# A minibinder on the helix and loops of an acylphosphatase

A tryptophan stood out from the target's surface, on a helix where greasy side chains alternated with charged ones, next to loops containing glycine and proline. That was our site, on an acylphosphatase from Acetobacteraceae, and the binder was a helical miniprotein of 63 residues.

Target sequence: MIAKSLILTGRVQGVGFRDWMMVRARRLGLAGWVRNRRDGSLEALVAGDAPAVEELLRACRRGPPGAEVVTVTEDFAEPPVEPGFVKRPTAAVAGQG

Starting binder: SLLAELREALEKLAAQGKRTEVPQAQYDYYARKAAAGEGRESIEDSIEVVRLRVNGEIDDDDF

All structures and outcomes here were computed, so experiments might tell a different story. A script chose the changes, and each mutant was compared with the parent sequence, meaning the best design up to that point.

At the outset, the binder's second helix lay against target Val15 and Pro65. Its third helix covered target Asp19, Trp20 and Val23 and paired with Arg24 and Arg27, while its acidic tail reached target Arg18 and Lys87.

## The second helix and the target's loops

We began with p.Ala25Arg, whose predicted interface was likely on a par with that of the parent sequence. The binder's alanine had made no steady contact, and the arginine hydrogen-bonded to the backbone of target Gly14. Perhaps ordering such a flexible side chain cost as much as the bond returned. The alanine stayed.

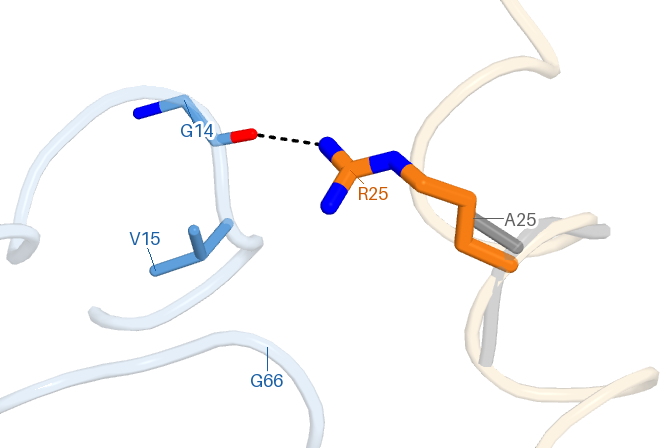
Binder p.Ala25Arg near target Gly14, Val15 and Gly66, with the old side chain gray, the new one orange and target residues blue. Each close-up shows one of several predicted models, with close polar atoms joined by dashes; the text follows the consensus of the predictions, so the two can differ.

For the mutant combining p.Ala25Ser, p.Gly39Leu and p.Ser46Ile, the result was a loss in predicted binding. None of these binder positions had held a steady contact, yet the mutant could not be placed reliably on the target. No single change could be blamed, and none was kept.

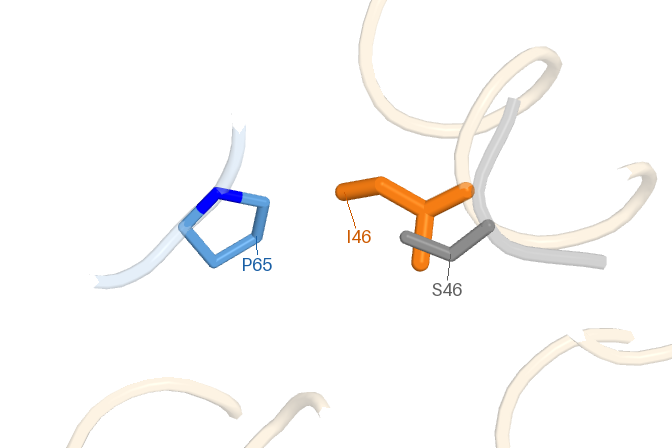
Binder p.Ser46Ile beside target Pro65.

With p.Tyr29Arg, modelled binding deteriorated. Binder Tyr29 had rested against target Pro65, and without it the complex became uncertain. Aromatic rings make good partners for proline, and a flexible, charged chain was probably a poor substitute.

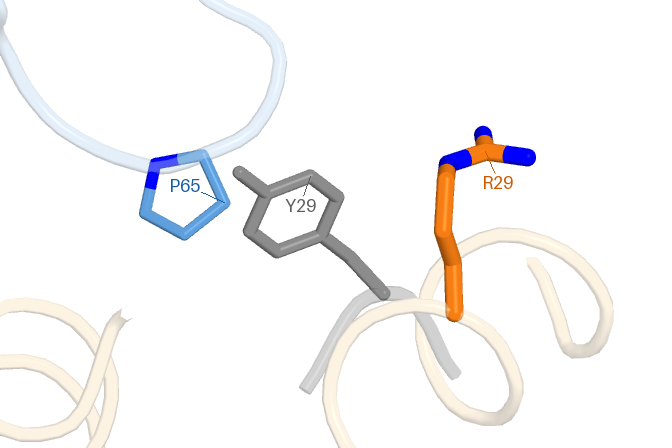
Binder p.Tyr29Arg near target Pro65, with the mutant laid onto the earlier design's pose.

## Around the tryptophan and the neighboring loops

The effect of p.Asp45Val was predicted to be favorable. Binder Asp45 had leaned on target Trp20 and Arg24 and formed salt bridges with Arg24 and Arg27. Valine gave up the bridges and nestled against Trp20 and Val23, which suggested that this patch preferred a hydrophobic partner to a charge.

The binder also shifted: its Glu21 met target Val15 and Gly16, its Tyr30 met Gly66, and its Gln26 and Tyr29 left Pro65. This mutant became the parent sequence.

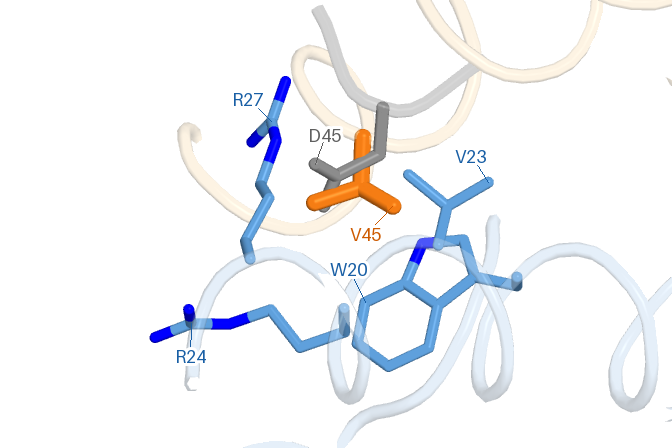
Binder p.Asp45Val among target Trp20, Val23, Arg24 and Arg27.

Next door, p.Glu44Asn gave an interface likely equal to the parent's in the model. Neither side chain held a steady contact in this pose, and losing the contact between binder Tyr30 and target Gly66 made little apparent difference. Glu44 remained.

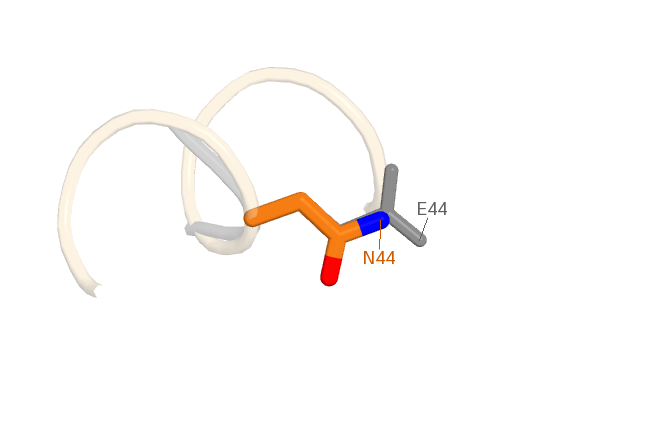
Binder p.Glu44Asn, with no target residue near enough to be drawn.

For p.Val22Ile, computed binding showed a loss. Binder Val22 had only grazed target Gly14, Val15 and Pro65, but the isoleucine mutant found no dependable placement. One extra carbon may have been too much so close to the target's backbone, and valine stayed.

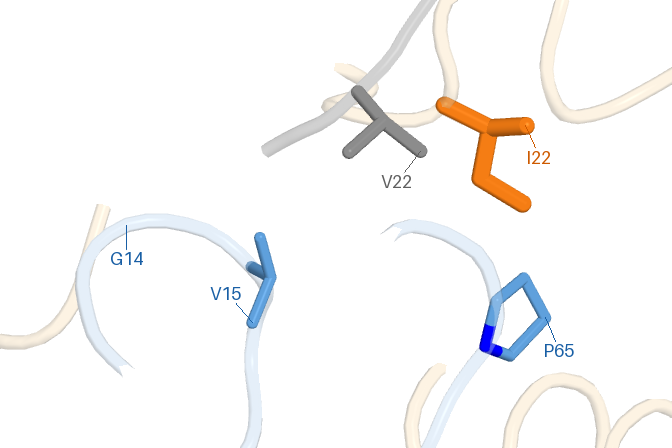
Binder p.Val22Ile near target Gly14, Val15 and Pro65, with the mutant superposed on the earlier pose.

## The tail and the outlying positions

With p.Asp59Pro, predicted binding improved. The backbone of binder Asp59 had hydrogen-bonded to target Lys87, whereas the proline made no steady contact. The pose moved again, returning binder Gln26 and Tyr29 to target Pro65 and undoing the contacts Glu21 and Tyr30 had picked up. Proline restricts the backbone, so it may have steadied the tail. It was carried forward.

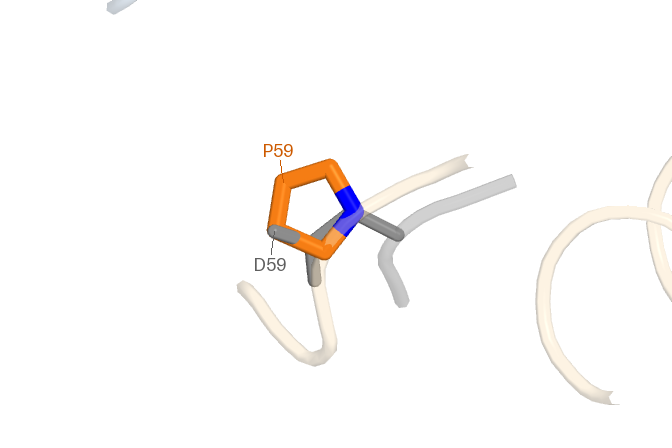
Binder p.Asp59Pro, with no target residue within drawing distance.

Together, p.Glu38Asp, p.Ser42Glu and p.Phe63Leu had an unfavorable modelled effect. Shortening binder residue 38 cost a salt bridge to target Arg62, and the new Glu42 only brushed Arg24 and Arg62. Leu63 kept the backbone hydrogen bond to target Gly16 but lay against Gly14 instead.

Binder Pro59 gained a backbone bond to target Lys87, while Val22 and Tyr29 lost their hold on Val15 and Pro65. These losses plausibly outweighed the gain, and the set was dropped.

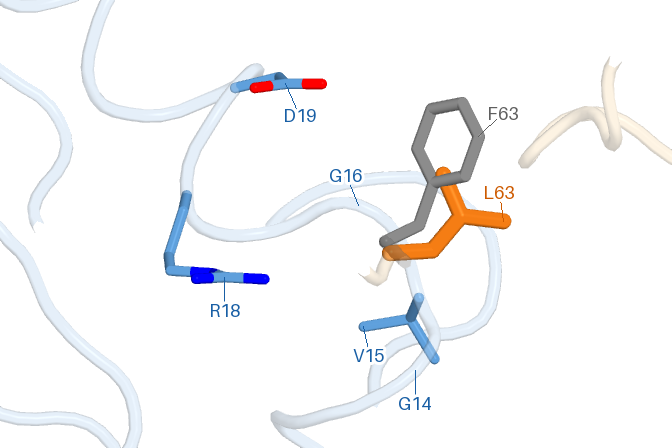
Binder p.Phe63Leu beside target Gly14, Val15, Gly16, Arg18 and Asp19.

For p.Glu8Arg, the predicted interface was likely far better than the parent's. The contacts did not explain this, since position 8, on the binder's first helix, made no steady contact with either side chain. Reversing a charge on so acidic a binder might have affected its own fold, but that was conjecture. Arg8 joined the parent sequence.

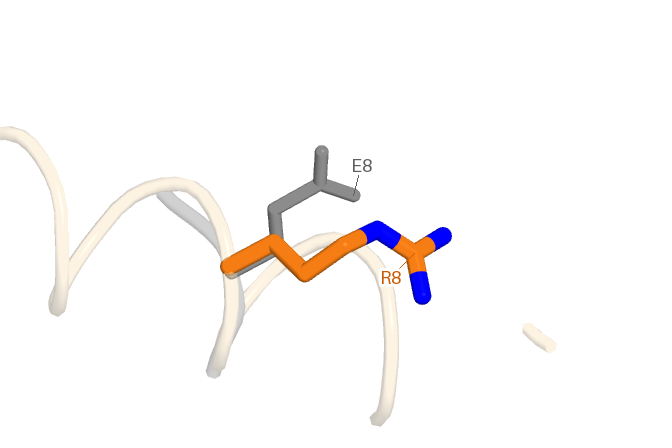
Binder p.Glu8Arg, too distant for any target residue to be drawn.

## The third helix and its flanking loops

The result for p.Arg53Ile was a large loss in predicted binding. Binder Arg53 had formed a salt bridge with target Asp19, despite lying near the like charge of Lys87. Isoleucine scarcely reached Asp19 and could not balance its charge. The bridge seemed well worth the nearby repulsion, and arginine stayed.

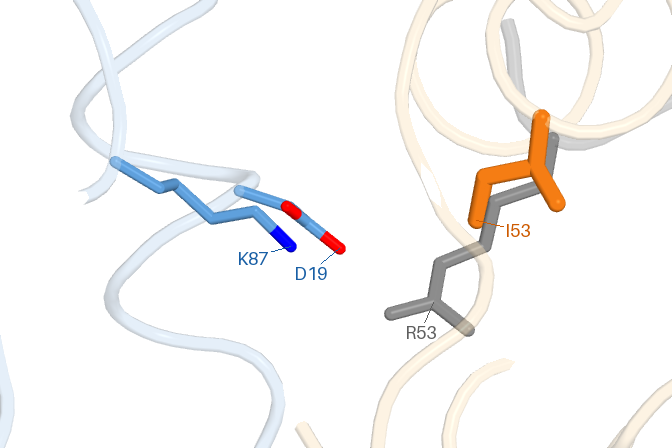
Binder p.Arg53Ile facing target Asp19 and Lys87.

With p.Ala34Ile, p.Ile58Leu and p.Phe63Asn, computed binding deteriorated sharply. Binder Ala34 had no steady contact, Ile58 had covered target Asp19 and Met22, and Phe63 had bonded backbone to backbone with Gly16. The mutant had no trustworthy pose and was discarded. Disturbing two tail anchors was a plausible cause, although the changes could not be separated.

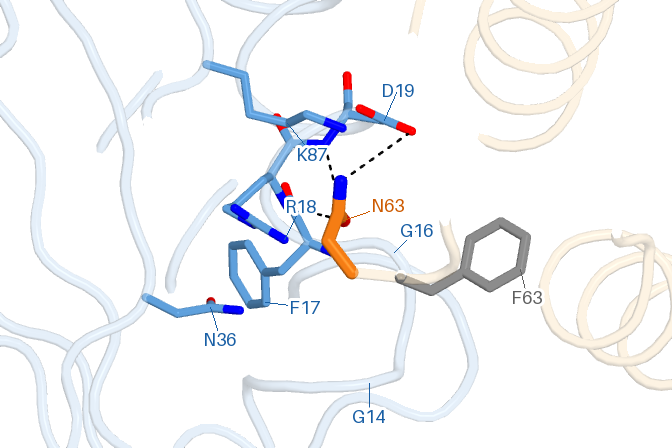
Binder p.Phe63Asn near target Gly14, Gly16, Phe17, Arg18, Asp19, Asn36 and Lys87.

On its own, p.Gly39Pro was predicted to be unfavorable. Neither residue made a steady target contact, so the explanation may have lain within the binder, where glycine allows loop angles that other residues resist. Gly39 was retained.

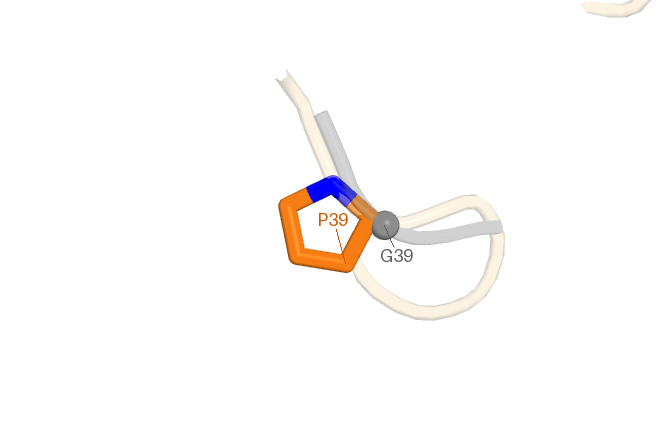
Binder p.Gly39Pro, with no target residue close enough to show.

The mutant carrying p.Glu44Gln, p.Leu52Ile and p.Ile58Asn had a modelled interface likely far worse than the parent's. Binder Glu44 had by now formed a salt bridge with target Arg27, which neutral glutamine merely skimmed. Residue 52 touched the target lightly either way, while Asn58 abandoned target Asp19 and Met22 for a faint contact with Lys87.

Binder Val49 gained target Trp20, but Val22 lost Val15, Tyr29 lost a hydrogen bond to Arg62, and Arg53 lost its bridge to Asp19. The damage looked widespread, and nothing was kept.

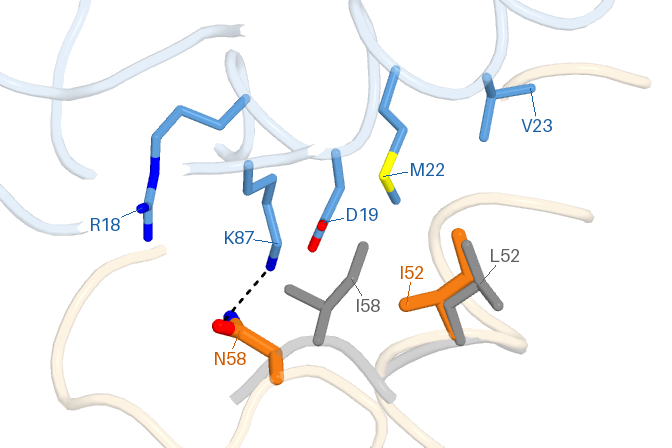
Binder p.Ile58Asn and p.Leu52Ile near target Arg18, Asp19, Met22, Val23 and Lys87, with the old binder laid onto the new pose.

For p.Glu41Phe, the computed result was a heavy loss. Binder Glu41 had lain along target Arg24 and formed a salt bridge with it. With phenylalanine, no convincing complex emerged, suggesting that this arginine-rich edge preferred an acid to a bulky ring. Glutamate stayed.

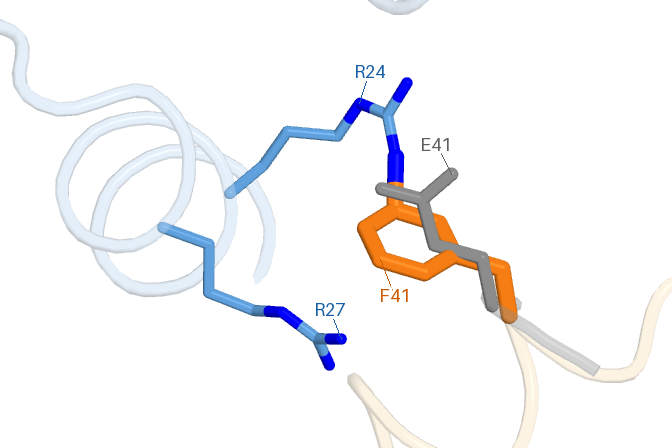
Binder p.Glu41Phe beside target Arg24 and Arg27.

## The proline loop and the glycine loop

With p.Gln26Ile, predicted binding deteriorated badly. Binder Gln26 had rested on target Pro65, and the isoleucine mutant could not be positioned with any certainty. A slender chain with a polar tip probably suited the nearby loop backbone better than a branched, greasy one. Gln26 was preserved.

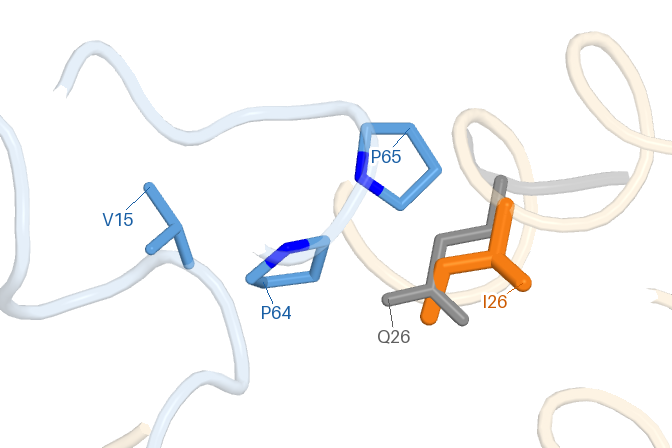
Binder p.Gln26Ile near target Val15, Pro64 and Pro65.

The combined effect of p.Tyr30Asn, p.Arg40Leu and p.Ser46Ile was predicted to be strongly favorable. Binder Asn30 kept only a light touch on target Pro65, while Ile46 now pressed against that proline, which serine had not steadily contacted. Position 40 had no steady contact before or after.

New hydrogen bonds linked binder Gln26 to the backbone of target Val15, Ser42 to Trp20, and the Glu44 backbone to Arg27. The Glu44 salt bridge and the bond from Tyr29 to target Arg62 disappeared.

Shrinking residue 30 may have made room for Ile46, which would fit that isoleucine's earlier appearance, with Tyr30 still present, in a poorer mutant. No change was isolated, however, and all three entered the parent sequence.

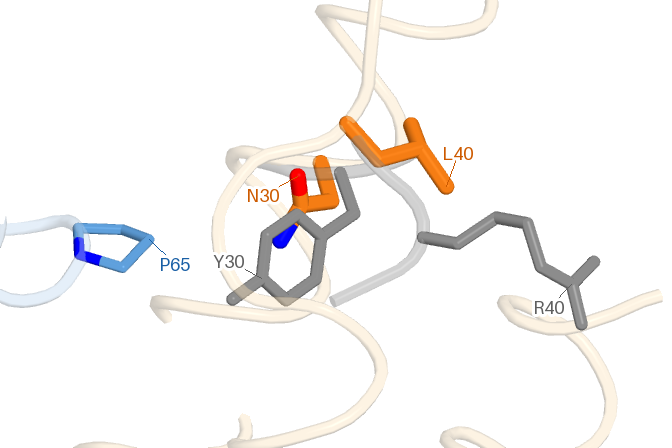
Binder p.Tyr30Asn and p.Arg40Leu, shown with target Pro65.

For p.Gly39Glu, p.Arg53Leu and p.Phe63Leu, the predicted interface was likely worse than the parent's. Binder residue 39 still had no steady contact, Leu53 forfeited the bridge to target Asp19, and the backbone bond of residue 63 moved from target Gly16 to Gly14. Binder Pro59 settled against target Lys87. The lost bridge echoed the isoleucine result at position 53, though any of the changes could have contributed. None was adopted.

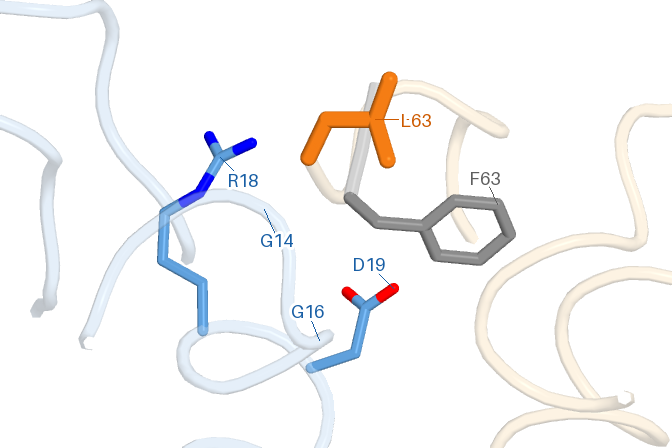
Binder p.Phe63Leu near target Gly14, Gly16, Arg18 and Asp19.

## What this target asked of a binder

The best design carried p.Glu8Arg, p.Tyr30Asn, p.Arg40Leu, p.Asp45Val, p.Ser46Ile and p.Asp59Pro. Its predicted binding was far better than the starting binder's, and its interface was modelled with confidence.

Final binder: SLLAELRRALEKLAAQGKRTEVPQAQYDYNARKAAAGEGLESIEVIIEVVRLRVNGEIPDDDF

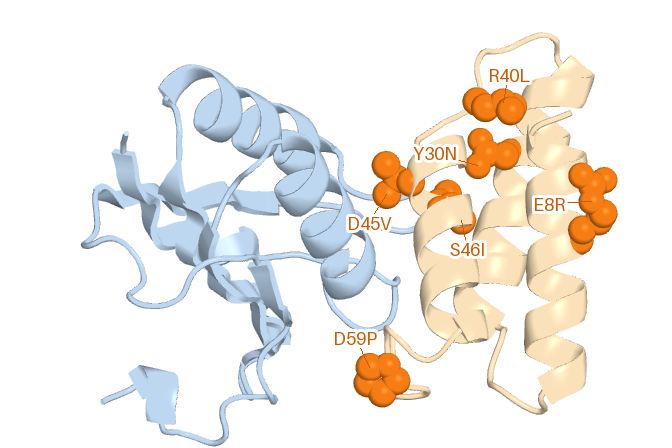
The final complex, with the target pale blue, the binder pale orange and side chains that differ from the start as orange spheres.

The predictions favored a hydrophobic center, with binder Val45 on target Trp20 and Val23, Val49 alongside, and Ile58 on Met22. At the target's loops, they favored a compact Val22 against Val15, and Gln26 and Tyr29 against Pro65. Ile46 joined them there, in a package with Asn30 and Leu40.

Around that center, the favored design paired opposite charges. Binder Arg53 met target Asp19, Glu41 ended up on Arg62, Glu48 met Arg27, and Asp61 and Asp62 met Lys87 and Arg18. The last three pairs went untested, as did Val49. Binder Phe63 held target Gly16 through its backbone, and Arg8 and Pro59 helped without steady contacts of their own.

The predictions argued against returning an acid to binder position 45, placing hydrophobic residues at 41 or 53, introducing isoleucine at 22 or 26, and putting arginine at 29. Every mutant that replaced Gly39, Ile58 or Phe63 was also predicted to bind less well, although only Gly39 was tested alone.